# An antibody Fv against a GCN5-related N-acetyltransferase

The surface in question, on a GCN5-related N-acetyltransferase from Isoptericola, runs across several strands, their adjoining loops and parts of the neighbouring helices. It mixes aromatic and aliphatic side chains with charges of both signs.

The target sequence is: MTGFPDYDVVRDDANGRYEARVRGRGPDAGRVIGMLRFREADGVVVMPSTVTDPAFRGHGVAASLTRAALDDARAAGLRVRPDCWYVDEWIDAHPEYADLRASAGGA

The starting Fv is: VH: EVQLVESGGGLVQPGGSLRLSCAASGFTLSTYAMHWVRQAPGKGLEWVASIRPKGGYTYYADSVKGRFTISADTSKNTAYLQMNSLRAEDTAVYYCARDADYTTGAFLFEYWGQGTLVTVSS VL: DIQMTQSPSSLSASVGDRVTITCRASQSIGDDLAWYQQKPGKAPKLLIYSEKFKQSGVPSRFSGSRSGTDFTLTISSLQPEDFATYYCQQTYVTGDRTVTFGQGTKVEIK

Backbone model:
């Protein structure tokens, strides 16, 4: 897709979020075009919201953020509470992440 | 372009029922969350109900739980609010709203209809 | 429930003035706040979300900021079309999906 900029997913622990940041040089370089928020406590990562800049919708930014966040949670041995509707439905659509869901019975 | 048109408002007695419709055009209803937000005369905004596009999950303000039902008919591209056991405090202009693009966030009321007035009076 | 307290309830200002409206959340909501503008007889219009992202077509004179649980909408140079009522709304969702608005701030011509 020509015209949609390359971006990196960067974790910002100080602000509790993942950011999609436009790469390289150009008018949008360094711009945050998407965020996935998180909060960690007691072995659980709560993901309350995912947002995408209106100008950058429809190009997989939310999916990139979600994949990065869930992969990190797995690597850290954390369970996920996907309060965000996007992440909740994304886990449903990607069964390989279903075991990350936090539950009251412990799984 | 995106348009939302509410209808079905009117005068109703306490304890009565009313069904509001929100006809959507310019997008496929089944791909966005839909909301009802009301505004009593001279007052602020109050969220009422929401429906998610997938799974049919519904959410309600405490003030309307058990009395109101939000639904959607994707074949008609229309959302509904069934209001039962109406009370005077339900008097308001009722707006339907479309959530932002699902990937942008939730409970971001990006598009609004013009509103329909519901008056609950003896 | 997360309560949103706006201040002031109303203000009078002249064209060209810098206007500041504050919204305080009763608990931490991170950046999960939106601002709406409503003119008499019209539906609200989304201006800013996630405390700082502007909706398409929103003039550069509108900006949002946060300090802790205090959120601020600033209009750097008030224009005639900006006389309206402004609402904040928390968008922080929990399992019970409670959504709340501030009570509104009316901006009137002096």
């Amino acid at each position: 897709m020509t015209g949609f900029p390359d971006y990196d997913v960067v974790r910002d622990d100080a602000n509790g979020r993942y950011e999609a940041r436009v790469r390289g040089r150009g008018p949008d370089a360094g711009r945050v075009i998407g965020m996935l928020r998180f909060r960690e406590a007691d072995g659980v990562v709560v993901m309350p919201s995912t947002v995408t800049d209106p100008a950058f919708r429809g190009h997989g930014v939310a999916a990139s953020l979600t994949r990065a966040a869930l992969d990190d949670a797995r690597a850290a041995g954390l369970r996920v509470r996907p309060d965000c509707w996007y992440v909740d439905e994304w886990i449903d659509a990607h069964p390989e992440y279903a075991d990350l869901r936090a539950s009251a019975g412990g799984a | 372009e995106v348009q939302l048109v509410e209808s079905g408002g009117g005068l109703v007695q306490p304890g009565g029922s009313l069904r509001l419709s929100c006809a959507a055009s310019g997008f496929t209803l089944s791909t966005y969350a839909m909301h009802w937000v009301r505004q009593a005369p001279g007052k602020g905004l109050e969220w009422v109900a929401s429906i998610r596009p997938k799974g049919g999950y519904t959410y309600y303000a405490d003030s309307v739980k058990g009395r109101f039902t939000i639904s959607a008919d994707t074949s008609k591209n229309t959302a509904y609010l069934q209001m039962n056991s109406l009370r005077a405090e339900d008097t308001a202009v009722y707006y339907c709203a479309r959530d932002a693009d699902y990937t942008t966030g939730a409970f971001l009321f990006e598009y609004w209809g013009q509103g329909t007035l519901v008056t609950v009076s003896s | 429930d997360i309560q949103m307290t706006q201040s002031p309830s109303s203000l009078s200002a002249s064209v060209g003035d810098r206007v500041t409206i504050t919204c305080r959340a009763s608990q931490s909501i991170g950046d999960d706040l939106a601002w709406y503008q409503q003119k008499p007889g019209k539906a609200p219009k989304l201006l800013i979300y996630s405390e700082k992202f502007k909706q398409s077509g929103v003039p550069s004179r509108f900006s949002g900021s946060r300090s802790g649980t205090d959120f601020t909408l600033t209009i750097s140079s008030l224009q005639p079309e900006d006389f309206a009522t402004y609402y904040c709304q928390q968008t922080y969702v929990t399992g019970d999906r409670t959504v709340t608005f501030g009570q509104g701030t009316k901006v009137e011509i002096k």

Every structure and binding effect here is computed, and none is measured. Binder residues carry H: or L: for the heavy or light chain, and target residues have no prefix. Numbering is sequential along each chain. Each round mutates the best design so far, the reference, and only an improvement replaces it.

## The heavy-chain loops and the light-chain flank

Round 1 makes H:Arg52Glu + H:Asp101Thr, in CDR-H2 and CDR-H3. The starting Fv has no reliable placement on the target, so neither original residue has contacts we can assign. Judged against the reference, the pair confers diminished predicted binding. The variant is also poorly placed, leaving no structural explanation.

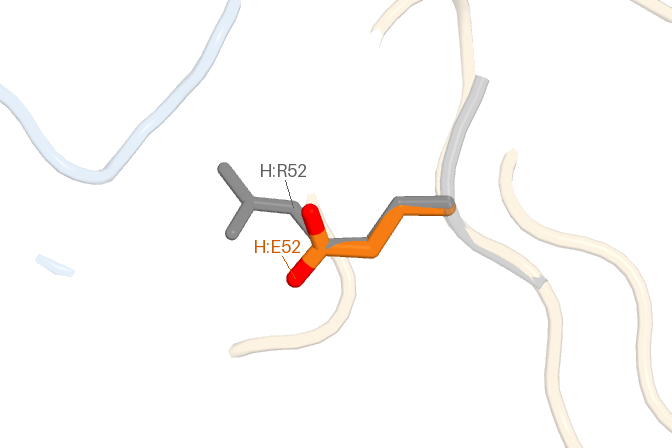
H:Arg52Glu is shown with the old binder laid onto the new pose, the old side chain gray and the new one orange; target residues, blue in close-ups, are too distant to draw here. The close-ups each come from a single predicted structure, whose polar contacts are dashed; the description keeps to bonds found in a majority of the models.

Round 2 changes two aromatics with unknown partners, through H:Tyr102Phe + L:Phe53Gly in CDR-H3 and CDR-L2. The variant's modelled engagement likely fades. It loses a hydroxyl and a whole ring, but without a trustworthy pose we cannot say which matters.

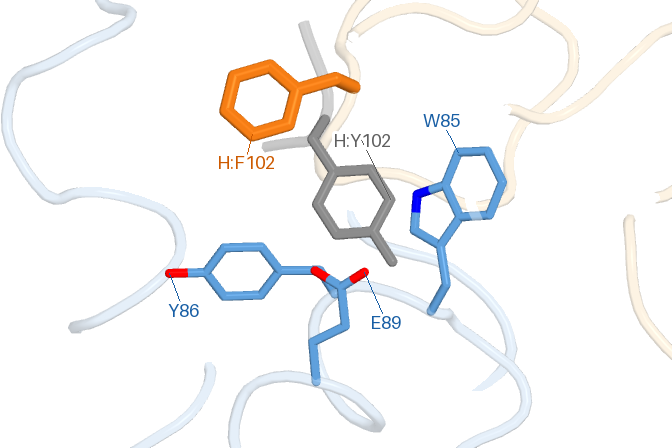
H:Tyr102Phe is shown with Trp85, Tyr86 and Glu89.

Round 3, L:Tyr49Arg, replaces a framework aromatic just before CDR-L2 with a flexible cation. Taken on its own, it appears to disfavor binding in the model. Neither version docks convincingly enough to show why.

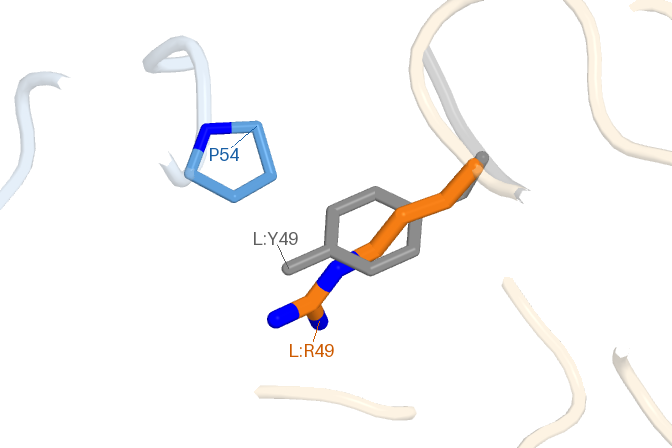
L:Tyr49Arg is shown near Pro54, with the old binder laid onto the new pose.

Round 4, L:Asp32Phe, trades a CDR-L1 carboxylate, its partners still undefined, for a hydrophobic ring. Against the reference, it confers weaker predicted binding. The pose stays uncertain, and the starting Fv remains the reference.

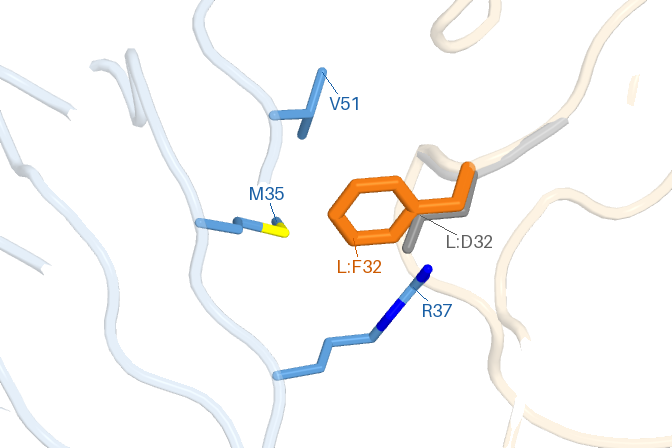
L:Asp32Phe is shown with Met35, Arg37 and Val51, with the old binder laid onto the new pose.

Round 5, H:Gly105Ser, adds a small polar side chain to CDR-H3, where the glycine has no assignable contacts. Predicted engagement likely intensifies, and this variant becomes the reference. A defined pose now emerges, in which the serine's backbone hydrogen-bonds to that of Thr50. The residue also nestles against Trp85 and Tyr86, bonding to both their backbones and to the tryptophan side chain. Serine probably restrains the loop while satisfying polar groups in a tight space.

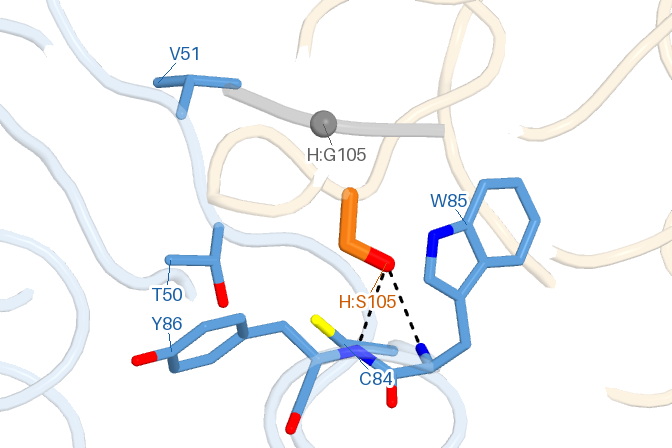
H:Gly105Ser is shown among Thr50, Val51, Cys84, Trp85 and Tyr86.

## Around Pro54 and Asp83

Round 6 makes L:Gln55Leu + L:Thr94Ser. The CDR-L2 glutamine only grazes Pro54 and Arg57, and the CDR-L3 threonine just reaches Asp83. Taken together, the mutations appear to favor predicted binding, and both are carried forward. L:Leu55 rests against Pro54, a good match for that nonpolar ring, while L:Ser94 hydrogen-bonds to Asp83. Either could account for the gain.

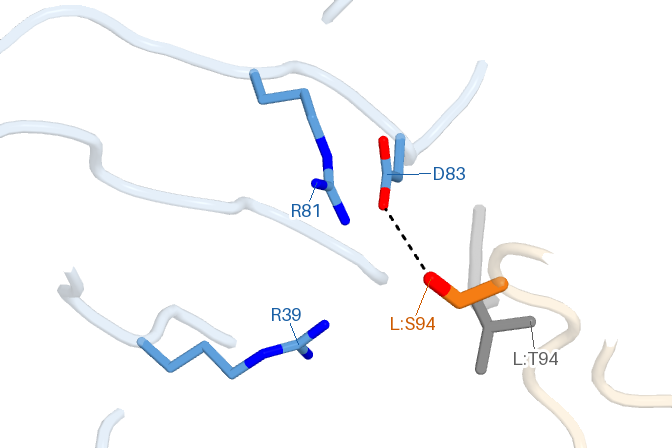
L:Thr94Ser is shown with Arg39, Arg81 and Asp83.

Round 7 makes L:Tyr49Thr. In the reference, this tyrosine lies against Val51 and Pro54 and hydrogen-bonds to Arg57 and the Thr52 backbone. By comparison, threonine confers greatly diminished predicted binding. The pose becomes unreliable, presumably because a short hydroxyl side chain cannot replace the ring's reach and surface.

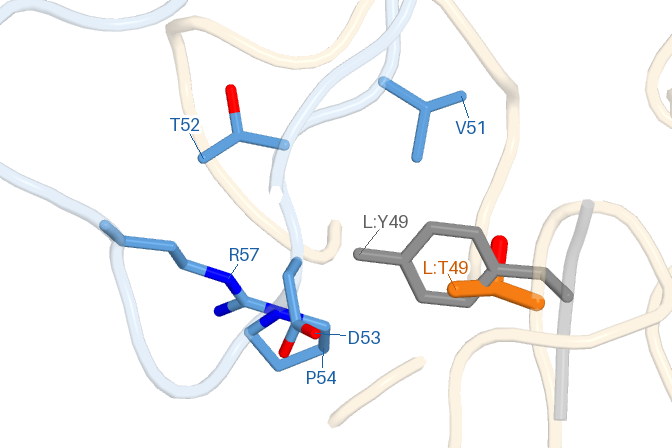
L:Tyr49Thr is shown with Val51, Thr52, Asp53, Pro54 and Arg57.

## The Trp85 helix and the surrounding strands

Round 8 makes H:Arg52Lys, where the arginine leans on Trp85 and forms a salt bridge with Glu89. Modelled engagement likely fades sharply. Lysine keeps both interactions, but H:Tyr57 loses its hydrogen bond to Asp88, H:Thr104 loses its bond to the Thr52 backbone, and L:Phe53 leaves Ile33. Charge alone seems insufficient, although the local contacts do not explain so large a loss.

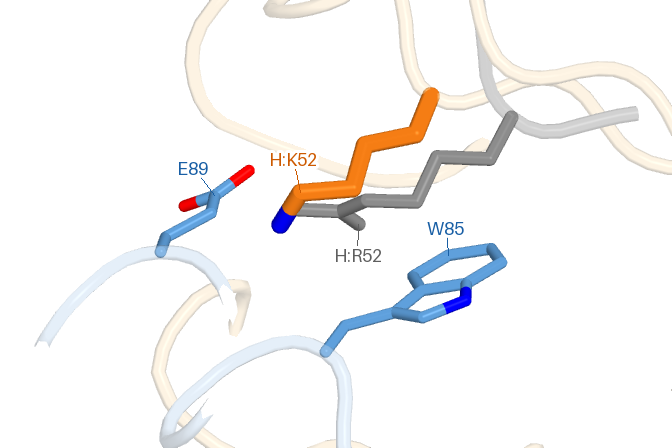
H:Arg52Lys is shown with Trp85 and Glu89.

Round 9, H:Arg52Ile + L:Asp31Trp, changes the same arginine and a CDR-L1 aspartate that touches Met35 and pairs with Arg17. The combination appears roughly binding-neutral in the model and is not retained. Isoleucine still contacts Trp85, and the new tryptophan lies against Asn15, Arg17 and Arg37. H:Lys54 gains salt bridges to Asp88 and Asp92, though it also approaches the like-charged Arg101. The new contacts may offset the lost ion pairs, so the arginine is replaceable in at least this setting.

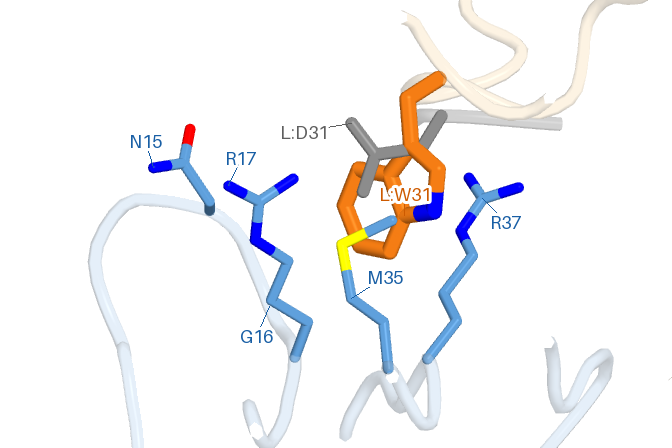
L:Asp31Trp is shown with Asn15, Gly16, Arg17, Met35 and Arg37.

Round 10 makes H:Tyr102Phe + H:Thr103Val in CDR-H3. The tyrosine brushes Tyr86 and Glu89, and the threonine skims Thr50, Thr52, Ala62 and Tyr86. Relative to the reference, the pair confers much weaker predicted binding. H:Phe102 now sits by Val51, Pro54 and Arg57 and pairs its backbone with Thr52, while H:Val103 meets Val51. H:Thr104 switches its hydrogen bond from Thr52 to Thr50. Removing both hydroxyls seems to let the loop slip into a less favorable register.

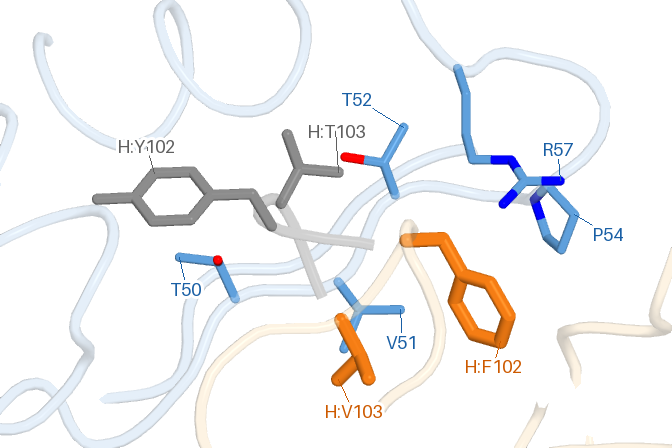
H:Tyr102Phe + H:Thr103Val is shown with Thr50, Val51, Thr52, Pro54 and Arg57, with the old binder laid onto the new pose.

Round 11, H:Ser105Thr, adds a methyl where serine bonds to the Thr50 and Tyr86 backbones and fits against Cys84, Trp85 and Tyr86. Predicted engagement likely falls steeply. Threonine retains only the packing with Trp85, and the salt bridge from H:Asp101 to Arg57 also goes. The site is probably too tight for a branched side chain.

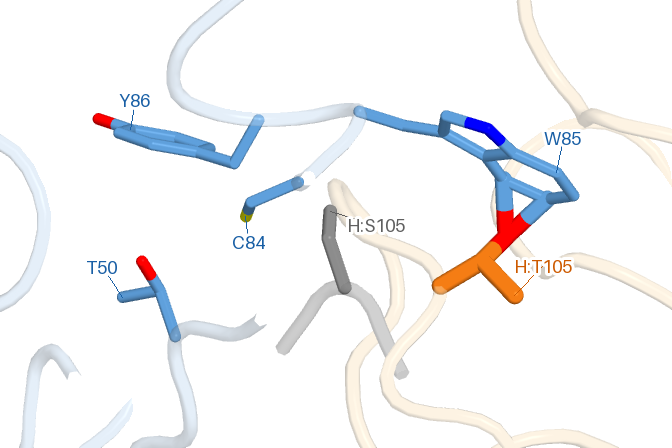
H:Ser105Thr is shown with Thr50, Cys84, Trp85 and Tyr86.

## The loop bearing Pro54 and Arg57

Round 12, L:Leu55Ala, shortens the side chain that covers Pro54. On its own, it appears to disfavor modelled binding strongly. Alanine makes no lasting target contact, and L:Phe53 comes away from Thr52. Leucine's nonpolar reach probably supports this whole patch.

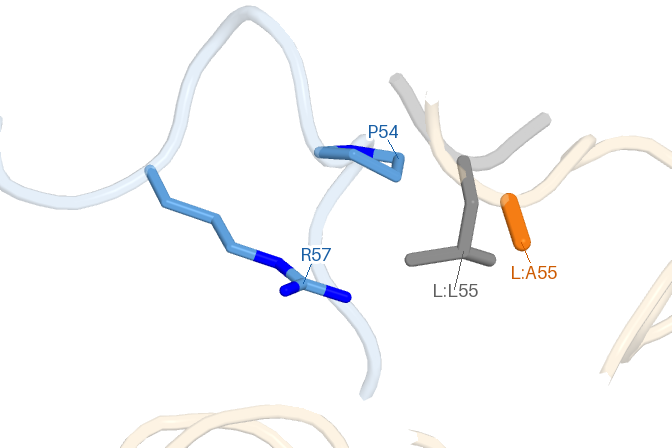
L:Leu55Ala is shown with Pro54 and Arg57.

Round 13, L:Tyr49Gly, removes the side chain that spans Val51, Thr52, Pro54 and Arg57. Judged against the reference, it confers far poorer predicted binding. No dependable pose remains. With arginine and threonine also unfavorable, this position seems to need tyrosine's combination of a ring and a polar tip.

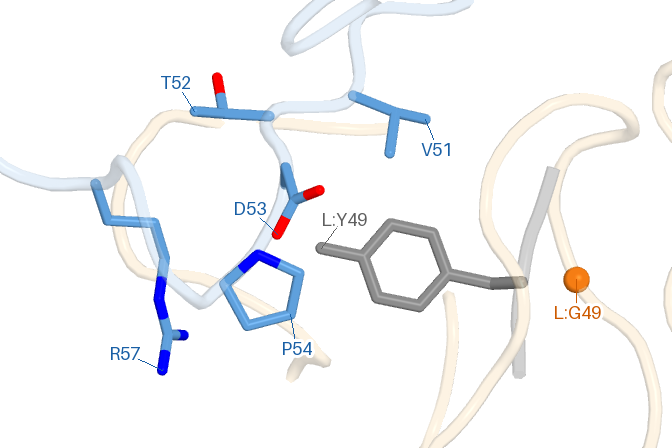
L:Tyr49Gly is shown with Val51, Thr52, Asp53, Pro54 and Arg57.

Round 14 makes H:Tyr57Lys + H:Glu110Tyr. The CDR-H2 tyrosine hydrogen-bonds to Asp88, and the CDR-H3 glutamate forms a salt bridge with the target's Arg57. Computed engagement likely fades. H:Lys57 pairs with Asp88 and H:Tyr110 meets Pro54, but the pose shifts. Despite some new CDR-H3 contacts, Arg57 loses its bridges to both H:Glu110 and H:Asp101, and L:Tyr49 lets go of Thr52 and Pro54. Those losses plausibly outweigh the gains.

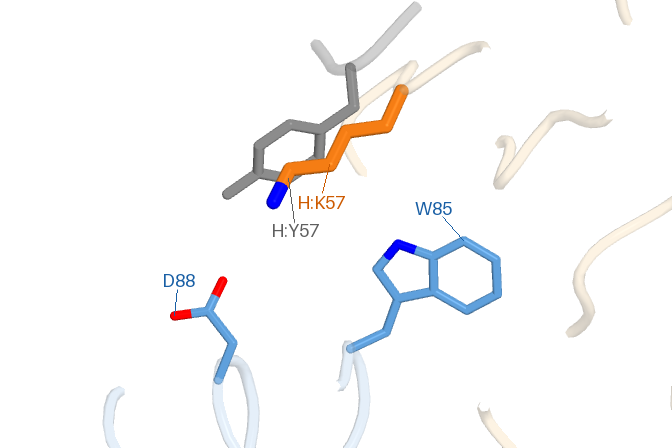
H:Tyr57Lys is shown with Trp85 and Asp88.

## From Cys84 across to Met35

Round 15, H:Ser105Gly + L:Val93Leu, changes the serine lodged between Thr50 and the Trp85 helix, along with a CDR-L3 valine that has no stable contact. Together, they appear to disfavor predicted binding heavily. Glycine scarcely reaches Trp85, and leucine only brushes Arg39 and Pro48. The pose moves, separating H:Thr104 from Val51 and Thr52. Round 5 points to the missing serine as the likely cause, though leucine may contribute.

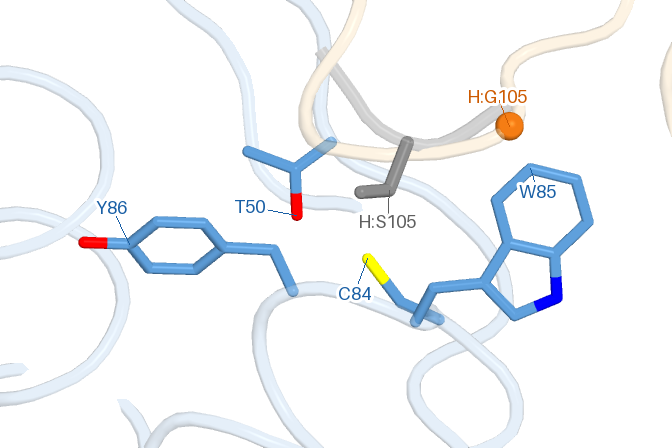
H:Ser105Gly is shown with Thr50, Cys84, Trp85 and Tyr86.

Round 16 makes L:Lys52Arg + L:Ser94Thr. The CDR-L2 lysine touches Met35 near the like-charged Arg17, and the serine bonds to Asp83. The pair confers essentially no change in predicted binding, so the reference stands. Arginine keeps a positive charge beside Arg17, and threonine only grazes Arg39 and Asp83. The Asp83 bond thus looks dispensable, which suggests that leucine is the more important change in round 6.

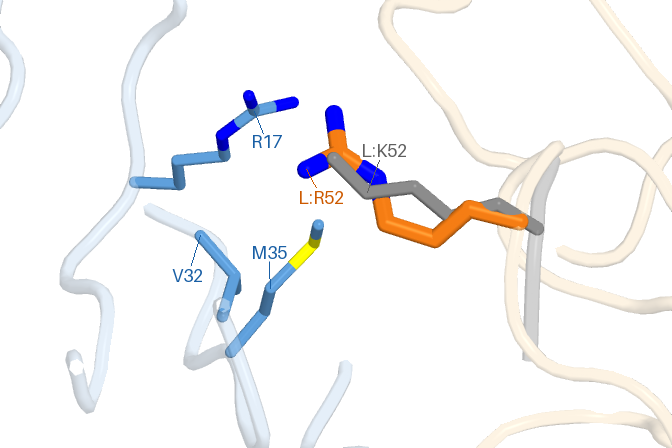
L:Lys52Arg is shown with Arg17, Val32 and Met35.

Round 17 makes L:Asp31Ile + L:Gly95Pro. The aspartate contacts Met35 and pairs with Arg17, while the CDR-L3 glycine has no consistent partner. Predicted engagement likely intensifies, and both mutations are kept. Isoleucine lies against Met35, proline just reaches Asp83, and L:Phe53 gains Pro54. The Arg17 salt bridge goes, as does the one from H:Asp101 to Arg57, but L:Lys52 no longer sits close to Arg17. Nonpolar packing, less repulsion or a stiffer CDR-L3 could each help, and we cannot separate them.

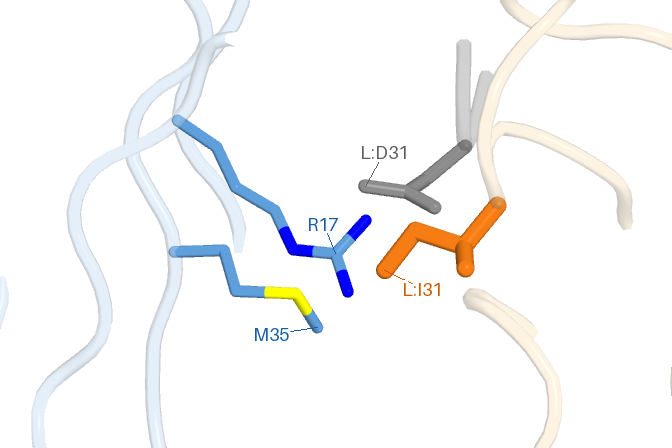
L:Asp31Ile is shown with Arg17 and Met35.

## The whole interface

The best design carries H:Gly105Ser + L:Asp31Ile + L:Gln55Leu + L:Thr94Ser + L:Gly95Pro. Its predicted binding is far better than that of the starting Fv, and its interface is modelled with moderate confidence.

Its sequence is: VH: EVQLVESGGGLVQPGGSLRLSCAASGFTLSTYAMHWVRQAPGKGLEWVASIRPKGGYTYYADSVKGRFTISADTSKNTAYLQMNSLRAEDTAVYYCARDADYTTSAFLFEYWGQGTLVTVSS VL: DIQMTQSPSSLSASVGDRVTITCRASQSIGIDLAWYQQKPGKAPKLLIYSEKFKLSGVPSRFSGSRSGTDFTLTISSLQPEDFATYYCQQTYVSPDRTVTFGQGTKVEIK

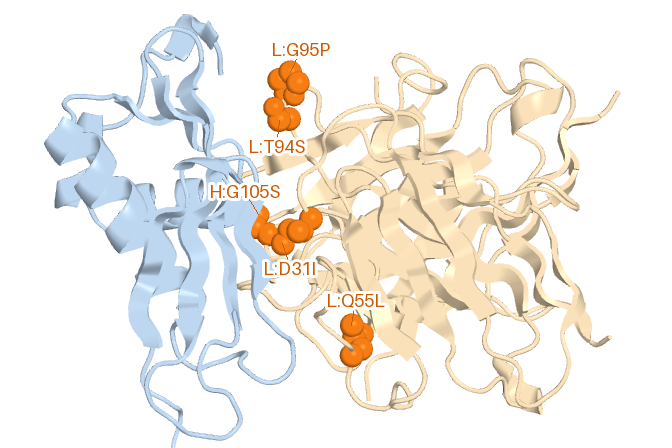
The final complex is shown with the target pale blue, the binder pale orange and the side chains that differ from the start as orange spheres.

The predictions favor a binder that holds two neighbouring patches. Between Thr50 and the Trp85 helix, they favor a small, unbranched, polar serine at H:105, with H:Thr104 bonded to the Thr52 backbone and H:Arg52 against Trp85 and Glu89. Around Pro54 and Arg57, they favor tyrosine at L:49 and a leucine-sized hydrophobe at L:55, accompanied by the broad aromatic packing of L:Phe53 and the negative charge of H:Glu110. The edge near Met35 and Asp83 seems more tolerant, with L:Ile31 and L:Pro95 favored as a pair.

The models argue against shrinking L:Tyr49 or L:Leu55, removing or branching the side chain at H:105, and stripping the hydroxyls from H:Tyr102 and H:Thr103 together. They also disfavor lysine at H:52, where a seemingly conservative swap keeps its own contacts while others across the interface are lost.